Engineer: The target is a rhodanese-like domain-containing protein from Bacillaceae, with this sequence: MANYQKLLEGIFMCGQEDVKSAAEEEHAAAIIDLRAETVEPVMHDDRIEWIHIPLVDGVPNQTEKLKEAVNAASAFHKERKTAILH

The starting antibody Fv, with its heavy chain (HC) and light chain (LC) each numbered sequentially, is: VH: QVQLQQSGAELMKPGASVKISCKSTGYTSKYSRMEWIKQRPGHGLEWIGEIVARLDFINYNEKFKGKATFTADTSSNTAYMQLSSLTFEDSAVYYCARDDNKRNSSTMDYWGQGTSVTVSS VL: DIVMTQSPSSLSASLGGRVTITCKASQDVYNHLGWYQHRPGKGPRLLIHYASRLAPGIPSRFSGGGSGRDYSFNISNLEPEDIATYYCLQTGYPPTFGGGTKLEIK

The predicted pose of the binder on its target:
């Protein structure tokens, strides 16, 4: 049971539990992983880029990490490639 | 097996500009982060900033805005840092370091050997 | 900026011994802290990430711990190759390093 939402054409957001399903259903080229506690990708697929931009509650200056995440999503959107954020 | 090869030592005069290269070899994610670090004797290590070329993302430490400029040539896997309007305080060893997105993008996993820049009149 | 206070600034220890280095942050860094080894003439080497996790290929005689503002790094069974300067690094923005600890083996 996959629960994910579309943010832009080809750009989706979901919780960690739905990443594999969303990536498979939408044929994702990348997973943009915003979770600070992860030290490895949620799923392993050599065809899928893992882009880790950890966001941590309470750590100062999270604006720059958010900007990086937006730039990543924008880059994939412009290339018409699918990305999953979580 | 991932290696970062930096350009050689530079002897410069005040007011000049210098460009340091950092070439990545081995397996590297094309979305990985390149960091630049300054080591001046007596001042420890300082973070200059970072670039993720494929994401058009550049983030400079406020201290180095106007001093350092980052560029990259993704086809040759080479990042560059230019230092402008050199002064004696720019004499240091400069490192590039690359995060490994396959493991943990918040770490500086691989470092170059360092590039010594000496500014002398 | 987050100030990282690293102690001691230098230390001397015997082969086979054990040393402990500490870093105290001016505010919580939520385990986003690494430990690096810097031998003269080489680039720094990542030993520990996320406060306590061993980097790939690093021997288990290196270890890290702590949380919040207080972090520690330990080397057991000291070898001659461990002669180096060691740094902590917090990876928030901007990333900041501790002042370093120069280790000598006597």
């Amino acid at each position: 049971m996959a629960n994910y939402q579309k943010l832009l054409e080809g750009i989706f957001m979901c919780g960690q539990e739905d990443v594999k399903s969303a990536a498979e259903e939408e044929h994702a080229a990348a997973i943009i992983d915003l979770r600070a506690e992860t030290v490895e990708p949620v799923m392993h697929d050599d065809r899928i880029e893992w882009i880790h931009i950890p966001l941590v509650d309470g750590v100062p200056n999270q604006t720059e990490k958010l900007k990086e995440a937006v730039n990543a999503a924008s880059a994939f959107h412009k290339e018409r490639k699918t990305a999953i954020l979580h | 097996q991932v290696q970062l090869q930096q350009s050689g030592a530079e002897l410069m005069k005040p007011g000049a500009s210098v460009k340091i290269s950092c070439k990545s070899t081995g397996y590297t994610s094309k979305y990985s982060r390149m960091e630049w670090i300054k080591q001046r004797p007596g001042h420890g290590l300082e973070w200059i900033g970072e670039i993720v070329a494929r994401l058009d993302f550049i983030n400079y430490n406020e201290k180095f805005k106007g001093k350092a400029t980052f560029t990259a040539d993704t086809s040759s896997n080479t990042a560059y840092m230019q230092l402008s309007s050199l002064t004696f305080e720019d004499s240091a060893v400069y490192y590039c370091a690359r995060d490994d997105n396959k493991r943990n993008s918040s770490t500086m996993d691989y470092w170059g050997q360092g590039t010594s820049v000496t500014v002398s009149s | 900026d987050i100030v990282m206070t690293q102690s001691p600034s230098s230390l001397s220890a015997s082969l086979g011994g054990r040393v402990t280095i500490t870093c105290k942050a001016s505010q919580d860094v939520y385990n986003h802290l690494g430990w690096y080894q810097h031998r003269p003439g080489k680039g720094p080497r990542l030993l520990i990430h996320y406060a306590s996790r061993l980097a790939p290929g690093i021997p288990s005689r290196f270890s890290g711990g702590g949380s919040g503002r207080d972090y520690s790094f330990n080397i057991s069974n000291l070898e001659p190759e461990d002669i180096a300067t060691y740094y902590c690094l917090q990876t928030g923005y901007p990333p900041t390093f501790g002042g370093g600890t120069k280790l000598e083996i006597k």

Analyst: Every structure and binding effect here is inferred by computation, not measured.

Engineer: The first step is HC R103M, in CDR-H3, where the arginine only grazes target V39 and W50. How does it stack up against the starting design on predicted binding?

Analyst: Roughly level, so the start remains the working design. Methionine grazes the same two residues, which suggests the positive charge contributes little here.

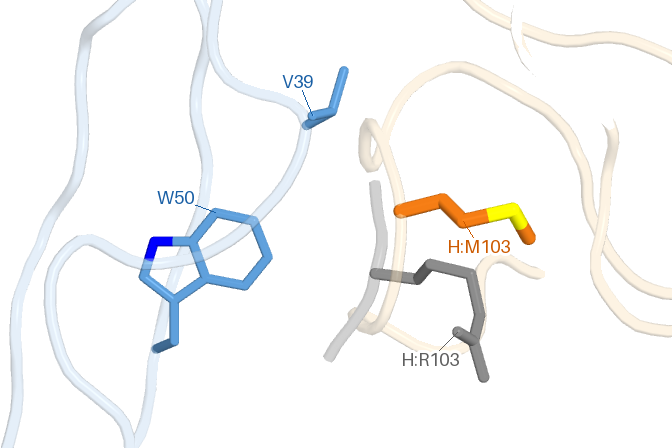
HC R103M beside target V39 and W50, with the old side chain gray, the new one orange and the target's residues blue. The close-ups each come from a single predicted structure, whose polar contacts are dashed; some don't hold up in repeat predictions, and the text doesn't count them.

Engineer: HC R54, in CDR-H2, forms a salt bridge with target E79 but also sits near the positive target K81. True or false: HC R54S strengthens predicted binding.

Analyst: False; it is essentially unchanged, and the arginine stays. Serine makes no lasting contact, while HC S105 gains a backbone hydrogen bond with target V39. Losing an attraction and a repulsion together may roughly cancel out.

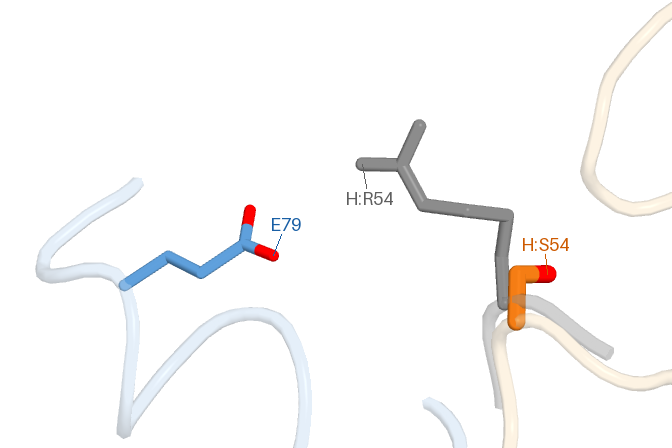
HC R54S with target E79.

Engineer: Does HC R54F, replacing that same partner of target E79, weaken or strengthen the modelled grip?

Analyst: It weakens it greatly and is dropped. No reliable binding arrangement emerges. Since serine is tolerated, the missing salt bridge alone is an unlikely cause; a rigid, bulky ring may fit poorly beside this target helix.

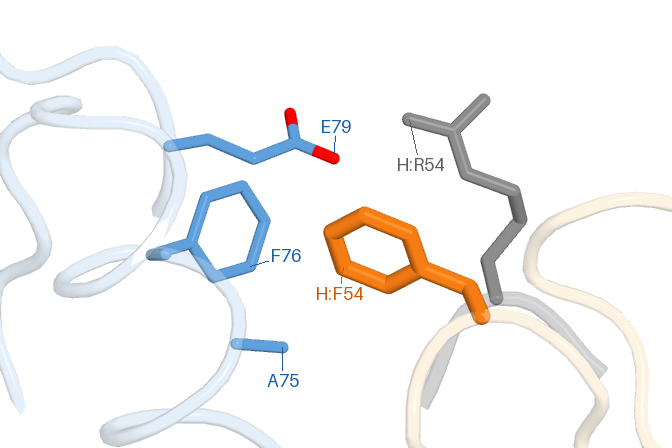
HC R54F with target A75, F76 and E79.

Engineer: Next is HC L55D/LC P94T. The leucine rests against target A72, and the proline brushes target N61. How does this variant compare?

Analyst: Far behind in predicted binding, with no dependable placement on the target, so neither replacement is kept. Aspartate would put a charge against a nonpolar spot near target E68, a plausible penalty, but losing the proline could also disturb CDR-L3.

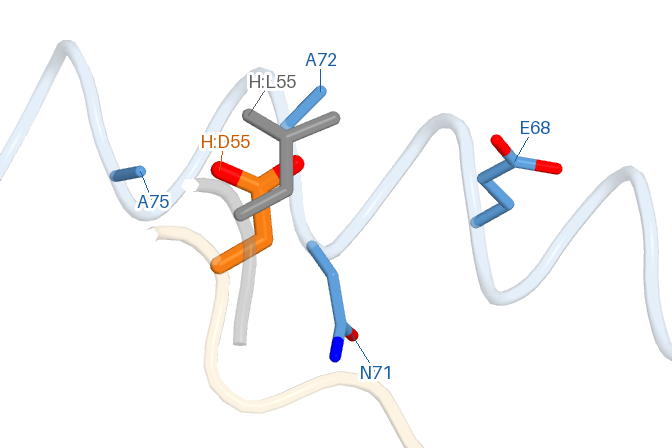
HC L55D with target E68, N71, A72 and A75.

Engineer: HC R33, in CDR-H1, makes a salt bridge with target E68, and HC N101 lightly touches target W50. True or false: HC R33Y/N101H improves computed binding.

Analyst: False; it gets much weaker, and the pair is discarded. The complex is too uncertain to read contacts from. Tyrosine cannot supply the arginine's charge, though this step cannot separate that from the histidine's effect.

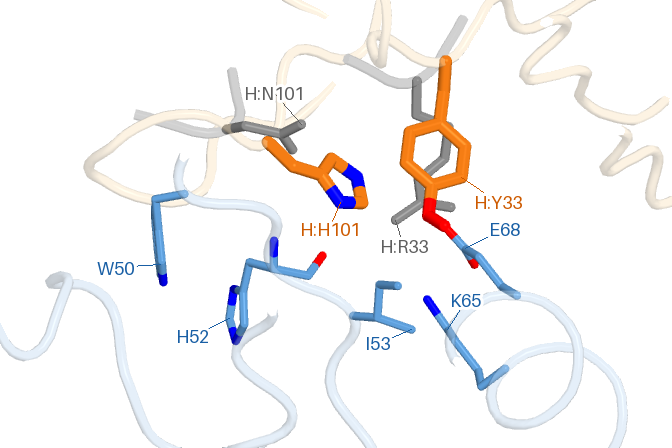
HC R33Y/N101H with target W50, H52, I53, K65 and E68.

Engineer: LC H32 lies against target A36 and P54, and the framework residue LC H49 skims target V39. Does LC H32V/H49Y loosen or tighten the grip?

Analyst: Neither; the predicted grip is essentially unchanged, and both histidines stay. Valine only brushes target A36 and V56, and tyrosine still skims V39. LC Y93 loses its packing on target N61, and HC E50 comes near the like-charged target E68. Neither histidine seems essential.

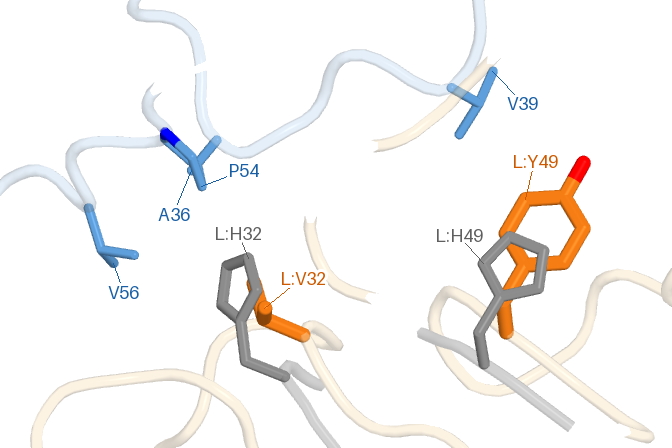
LC H32V/H49Y with target A36, V39, P54 and V56.

Engineer: How does HC R33Y stack up alone, replacing the salt bridge partner of target E68 while HC N101 stays?

Analyst: The predictions put it far behind the working design, again without a trustworthy pose, and it is not kept. This replacement is enough to do the damage, probably because the interface depends on a positive side chain reaching target E68.

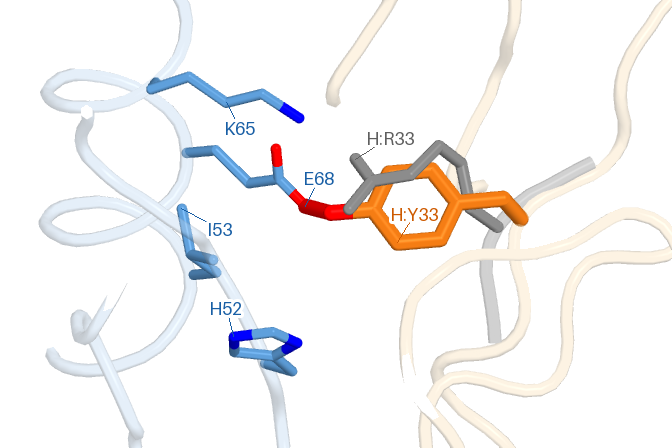
HC R33Y with target H52, I53, K65 and E68.

Engineer: HC N104 makes only glancing contact with target V39, W50 and H52, while LC H32 rests on target A36 and P54. True or false: HC N104P/LC H32L strengthens binding.

Analyst: True, predicted binding improves, and this becomes the working design. Proline nestles against target T38, V39, E40 and W50, while leucine just grazes target A36 and V56. HC S105 gains hydrogen bonds with target A36 and H52, and LC Y50 packs on A36, though LC Y93 loses its packing on target N61. Proline may stiffen CDR-H3 in a useful shape while adding nonpolar surface, but neither replacement is tested alone.

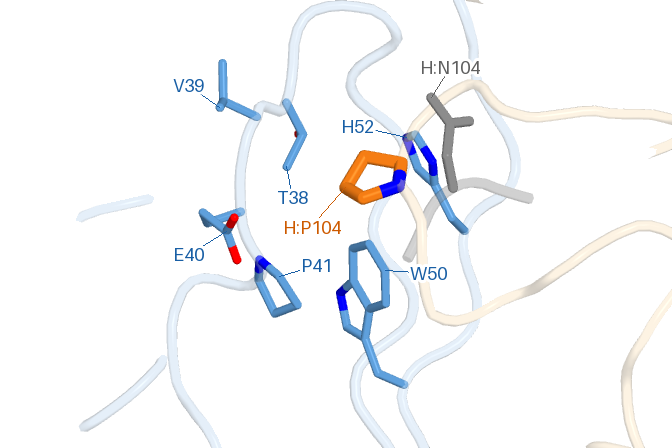
HC N104P with target T38, V39, E40, P41, W50 and H52.

Engineer: HC R33 now hydrogen-bonds to the backbone of target H52 as well as pairing with target E68, and lies near the positive target K65. HC E50 sits close to E68, negative beside negative. Does HC R33D/E50Q weaken or strengthen the grip?

Analyst: It weakens the modelled grip sharply, so the working design stands. The binder shifts, aspartate holds no steady contact, and glutamine scarcely reaches target E68. Any relief from neutralizing HC E50 is apparently outweighed by reversing the charge at HC position 33.

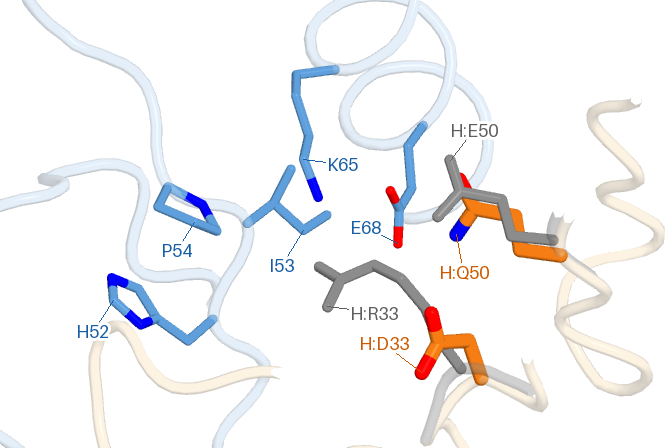
HC R33D/E50Q with target H52, I53, P54, K65 and E68.

Engineer: HC L55 packs against target A72 and hydrogen-bonds through its backbone to target N71. How does HC L55I compare with the working design?

Analyst: Ahead of it in predicted binding, so it is carried forward. Isoleucine lies across target N71, A72 and A75; branching closer to the backbone seems to suit this alanine-rich helix face. HC Y31 trades packing on target E49 and F76 for a hydrogen bond to target E68, HC R54 settles against F76, and HC N101 bonds to the backbone of target W50. HC D56 loses its hydrogen bond to N71.

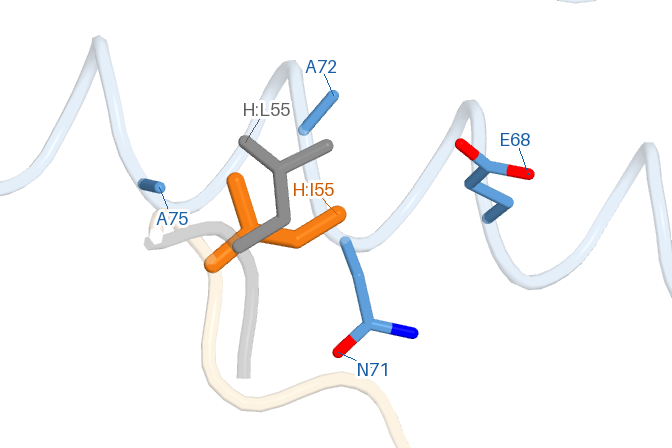
HC L55I with target E68, N71, A72 and A75.

Engineer: HC V52 hardly reaches target E68, and LC Y93 leans on target E64. True or false: HC V52H/LC Y93H strengthens binding.

Analyst: False; computed binding is essentially unchanged, and neither is adopted. HC H52 hydrogen-bonds to target E68, but HC Y31 loses its own bond to that glutamate and its packing on target I51. LC H93 merely brushes target N61. The new bond looks like an exchange rather than an addition.

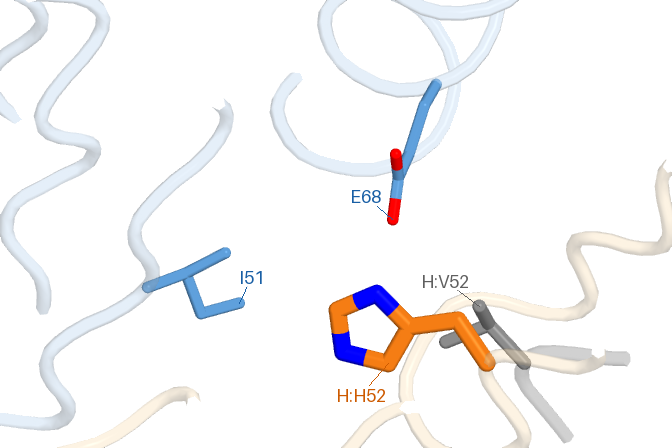
HC V52H with target I51 and E68.

Engineer: HC Y31 packs on target I51 and hydrogen-bonds to target E68, while HC I55 covers target N71, A72 and A75. Which way does HC Y31L/I55S move the grip?

Analyst: It is predicted to weaken it, so both replacements are set aside. Leucine touches target I51 and F76, but serine contacts only target N71, leaving the alanines uncovered. HC R33 and N101 also lose their hydrogen bonds to the target's backbone. Reduced nonpolar coverage is a likely cause, though either replacement could contribute.

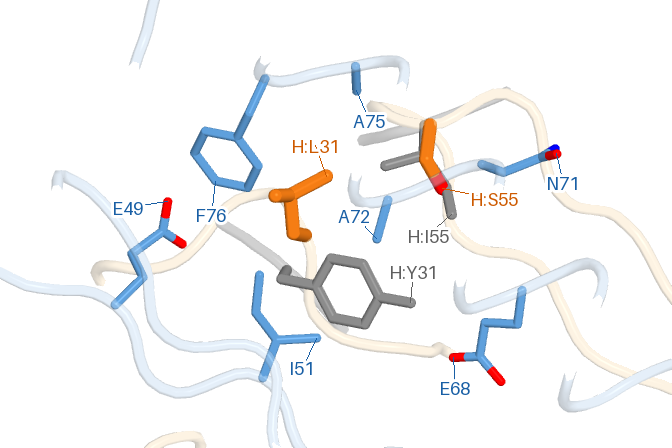
HC Y31L/I55S with target E49, I51, E68, N71, A72, A75 and F76.

Engineer: HC Y31F keeps the ring that meets target I51 and removes the hydroxyl that bonds to target E68. How does it stack up?

Analyst: Roughly level in the predictions, so tyrosine stays. Phenylalanine packs on target E49, I51 and F76, and the backbones of HC I55 and D56 hydrogen-bond to target N71. The hydroxyl appears dispensable when the ring's packing is preserved.

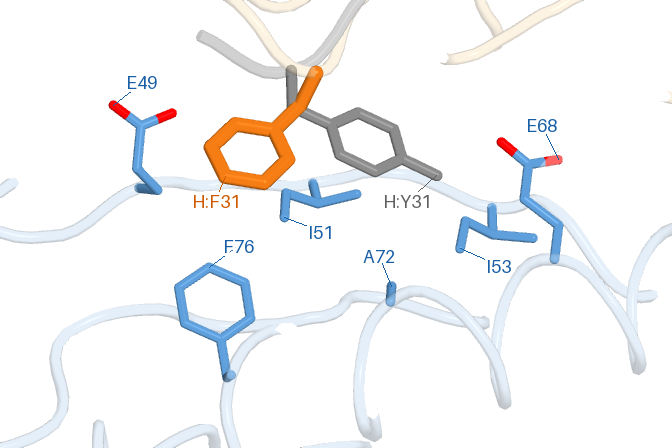
HC Y31F with target E49, I51, I53, E68, A72 and F76.

Engineer: HC Y31N/I55G replaces both the tyrosine meeting target I51 and E68 and the isoleucine over target N71, A72 and A75. True or false: it improves binding.

Analyst: False; predicted binding gets far weaker, and the working design is unchanged. Asparagine touches target I51 and hydrogen-bonds to target E49, as HC S29 now does too, but glycine has no stable contact. The new polar bonds apparently cannot make up for losing two large side chains, and glycine may also loosen CDR-H2.

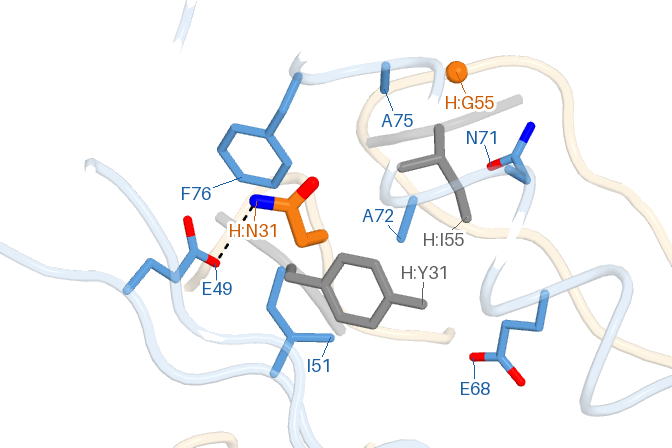
HC Y31N/I55G with target E49, I51, E68, N71, A72, A75 and F76.

Engineer: HC R33 holds target E68 and the backbone of target H52, while HC R54 pairs with target E79 and lies against target F76. Does HC R33S/R54F weaken or strengthen the grip?

Analyst: It weakens the computed grip severely and is dropped. No convincing pose remains to inspect. The result fits the earlier losses at both positions, but HC R54F is damaging by itself, so the serine's share is unknown.

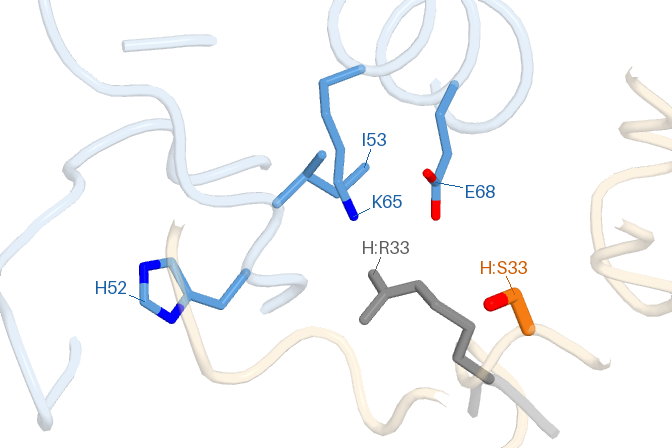
HC R33S with target H52, I53, K65 and E68.

Engineer: Neither HC R103 nor LC G92, in CDR-L3, has a persistent target contact in the working design. How does HC R103T/LC G92F compare?

Analyst: Ahead in predicted binding, and both replacements are kept. Threonine makes no lasting contact either, but phenylalanine packs against target V56, V59 and Q62, and HC I55 adds packing on target E68. A ring covering two valines is the likelier source of the gain, although the threonine could act indirectly and neither is tested alone.

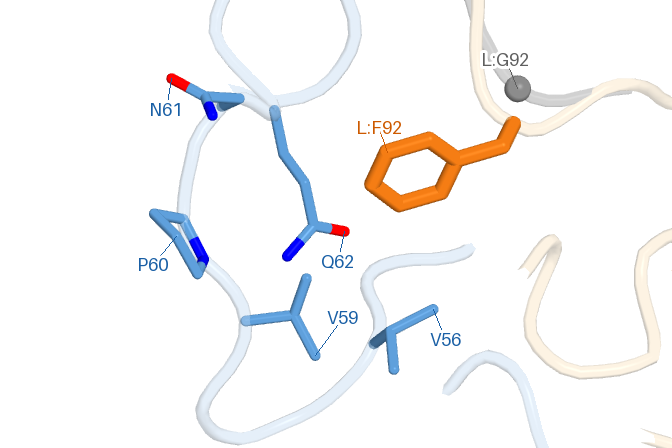
LC G92F with target V56, V59, P60, N61 and Q62.

Engineer: Which design is best overall?

Analyst: The one carrying HC L55I/R103T/N104P and LC H32L/G92F. It has a confidently modelled interface and is predicted to bind far better than the start. Its sequence is: VH: QVQLQQSGAELMKPGASVKISCKSTGYTSKYSRMEWIKQRPGHGLEWIGEIVARIDFINYNEKFKGKATFTADTSSNTAYMQLSSLTFEDSAVYYCARDDNKTPSSTMDYWGQGTSVTVSS VL: DIVMTQSPSSLSASLGGRVTITCKASQDVYNLLGWYQHRPGKGPRLLIHYASRLAPGIPSRFSGGGSGRDYSFNISNLEPEDIATYYCLQTFYPPTFGGGTKLEIK

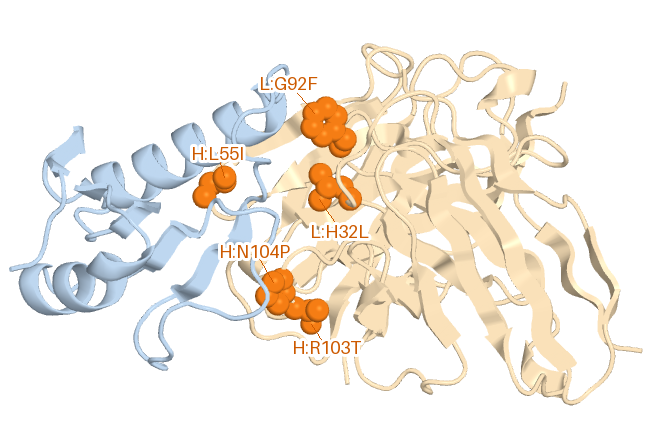
The whole final complex, with the target pale blue, the binder pale orange and the side chains that differ from the start as orange spheres.

Engineer: What does this target want from a binder?

Analyst: The predictions favor arginine at HC position 33, pairing with target E68 and bonding to the backbone of target H52. Around it they favor nonpolar packing: isoleucine at HC 55 over target N71, A72 and A75, and a tyrosine or phenylalanine ring at HC 31 against target I51. Proline at HC 104, against target T38, V39 and W50, and phenylalanine at LC 92, against target V56 and V59, are also favored, though each arrives with a second replacement. HC 103 and LC 32 appear more permissive, and HC 54 accepts arginine or serine.

The predictions argue against giving up HC R33, placing phenylalanine at HC 54, or trading the packing at HC 31 and 55 for small or polar residues, even when that brings new hydrogen bonds.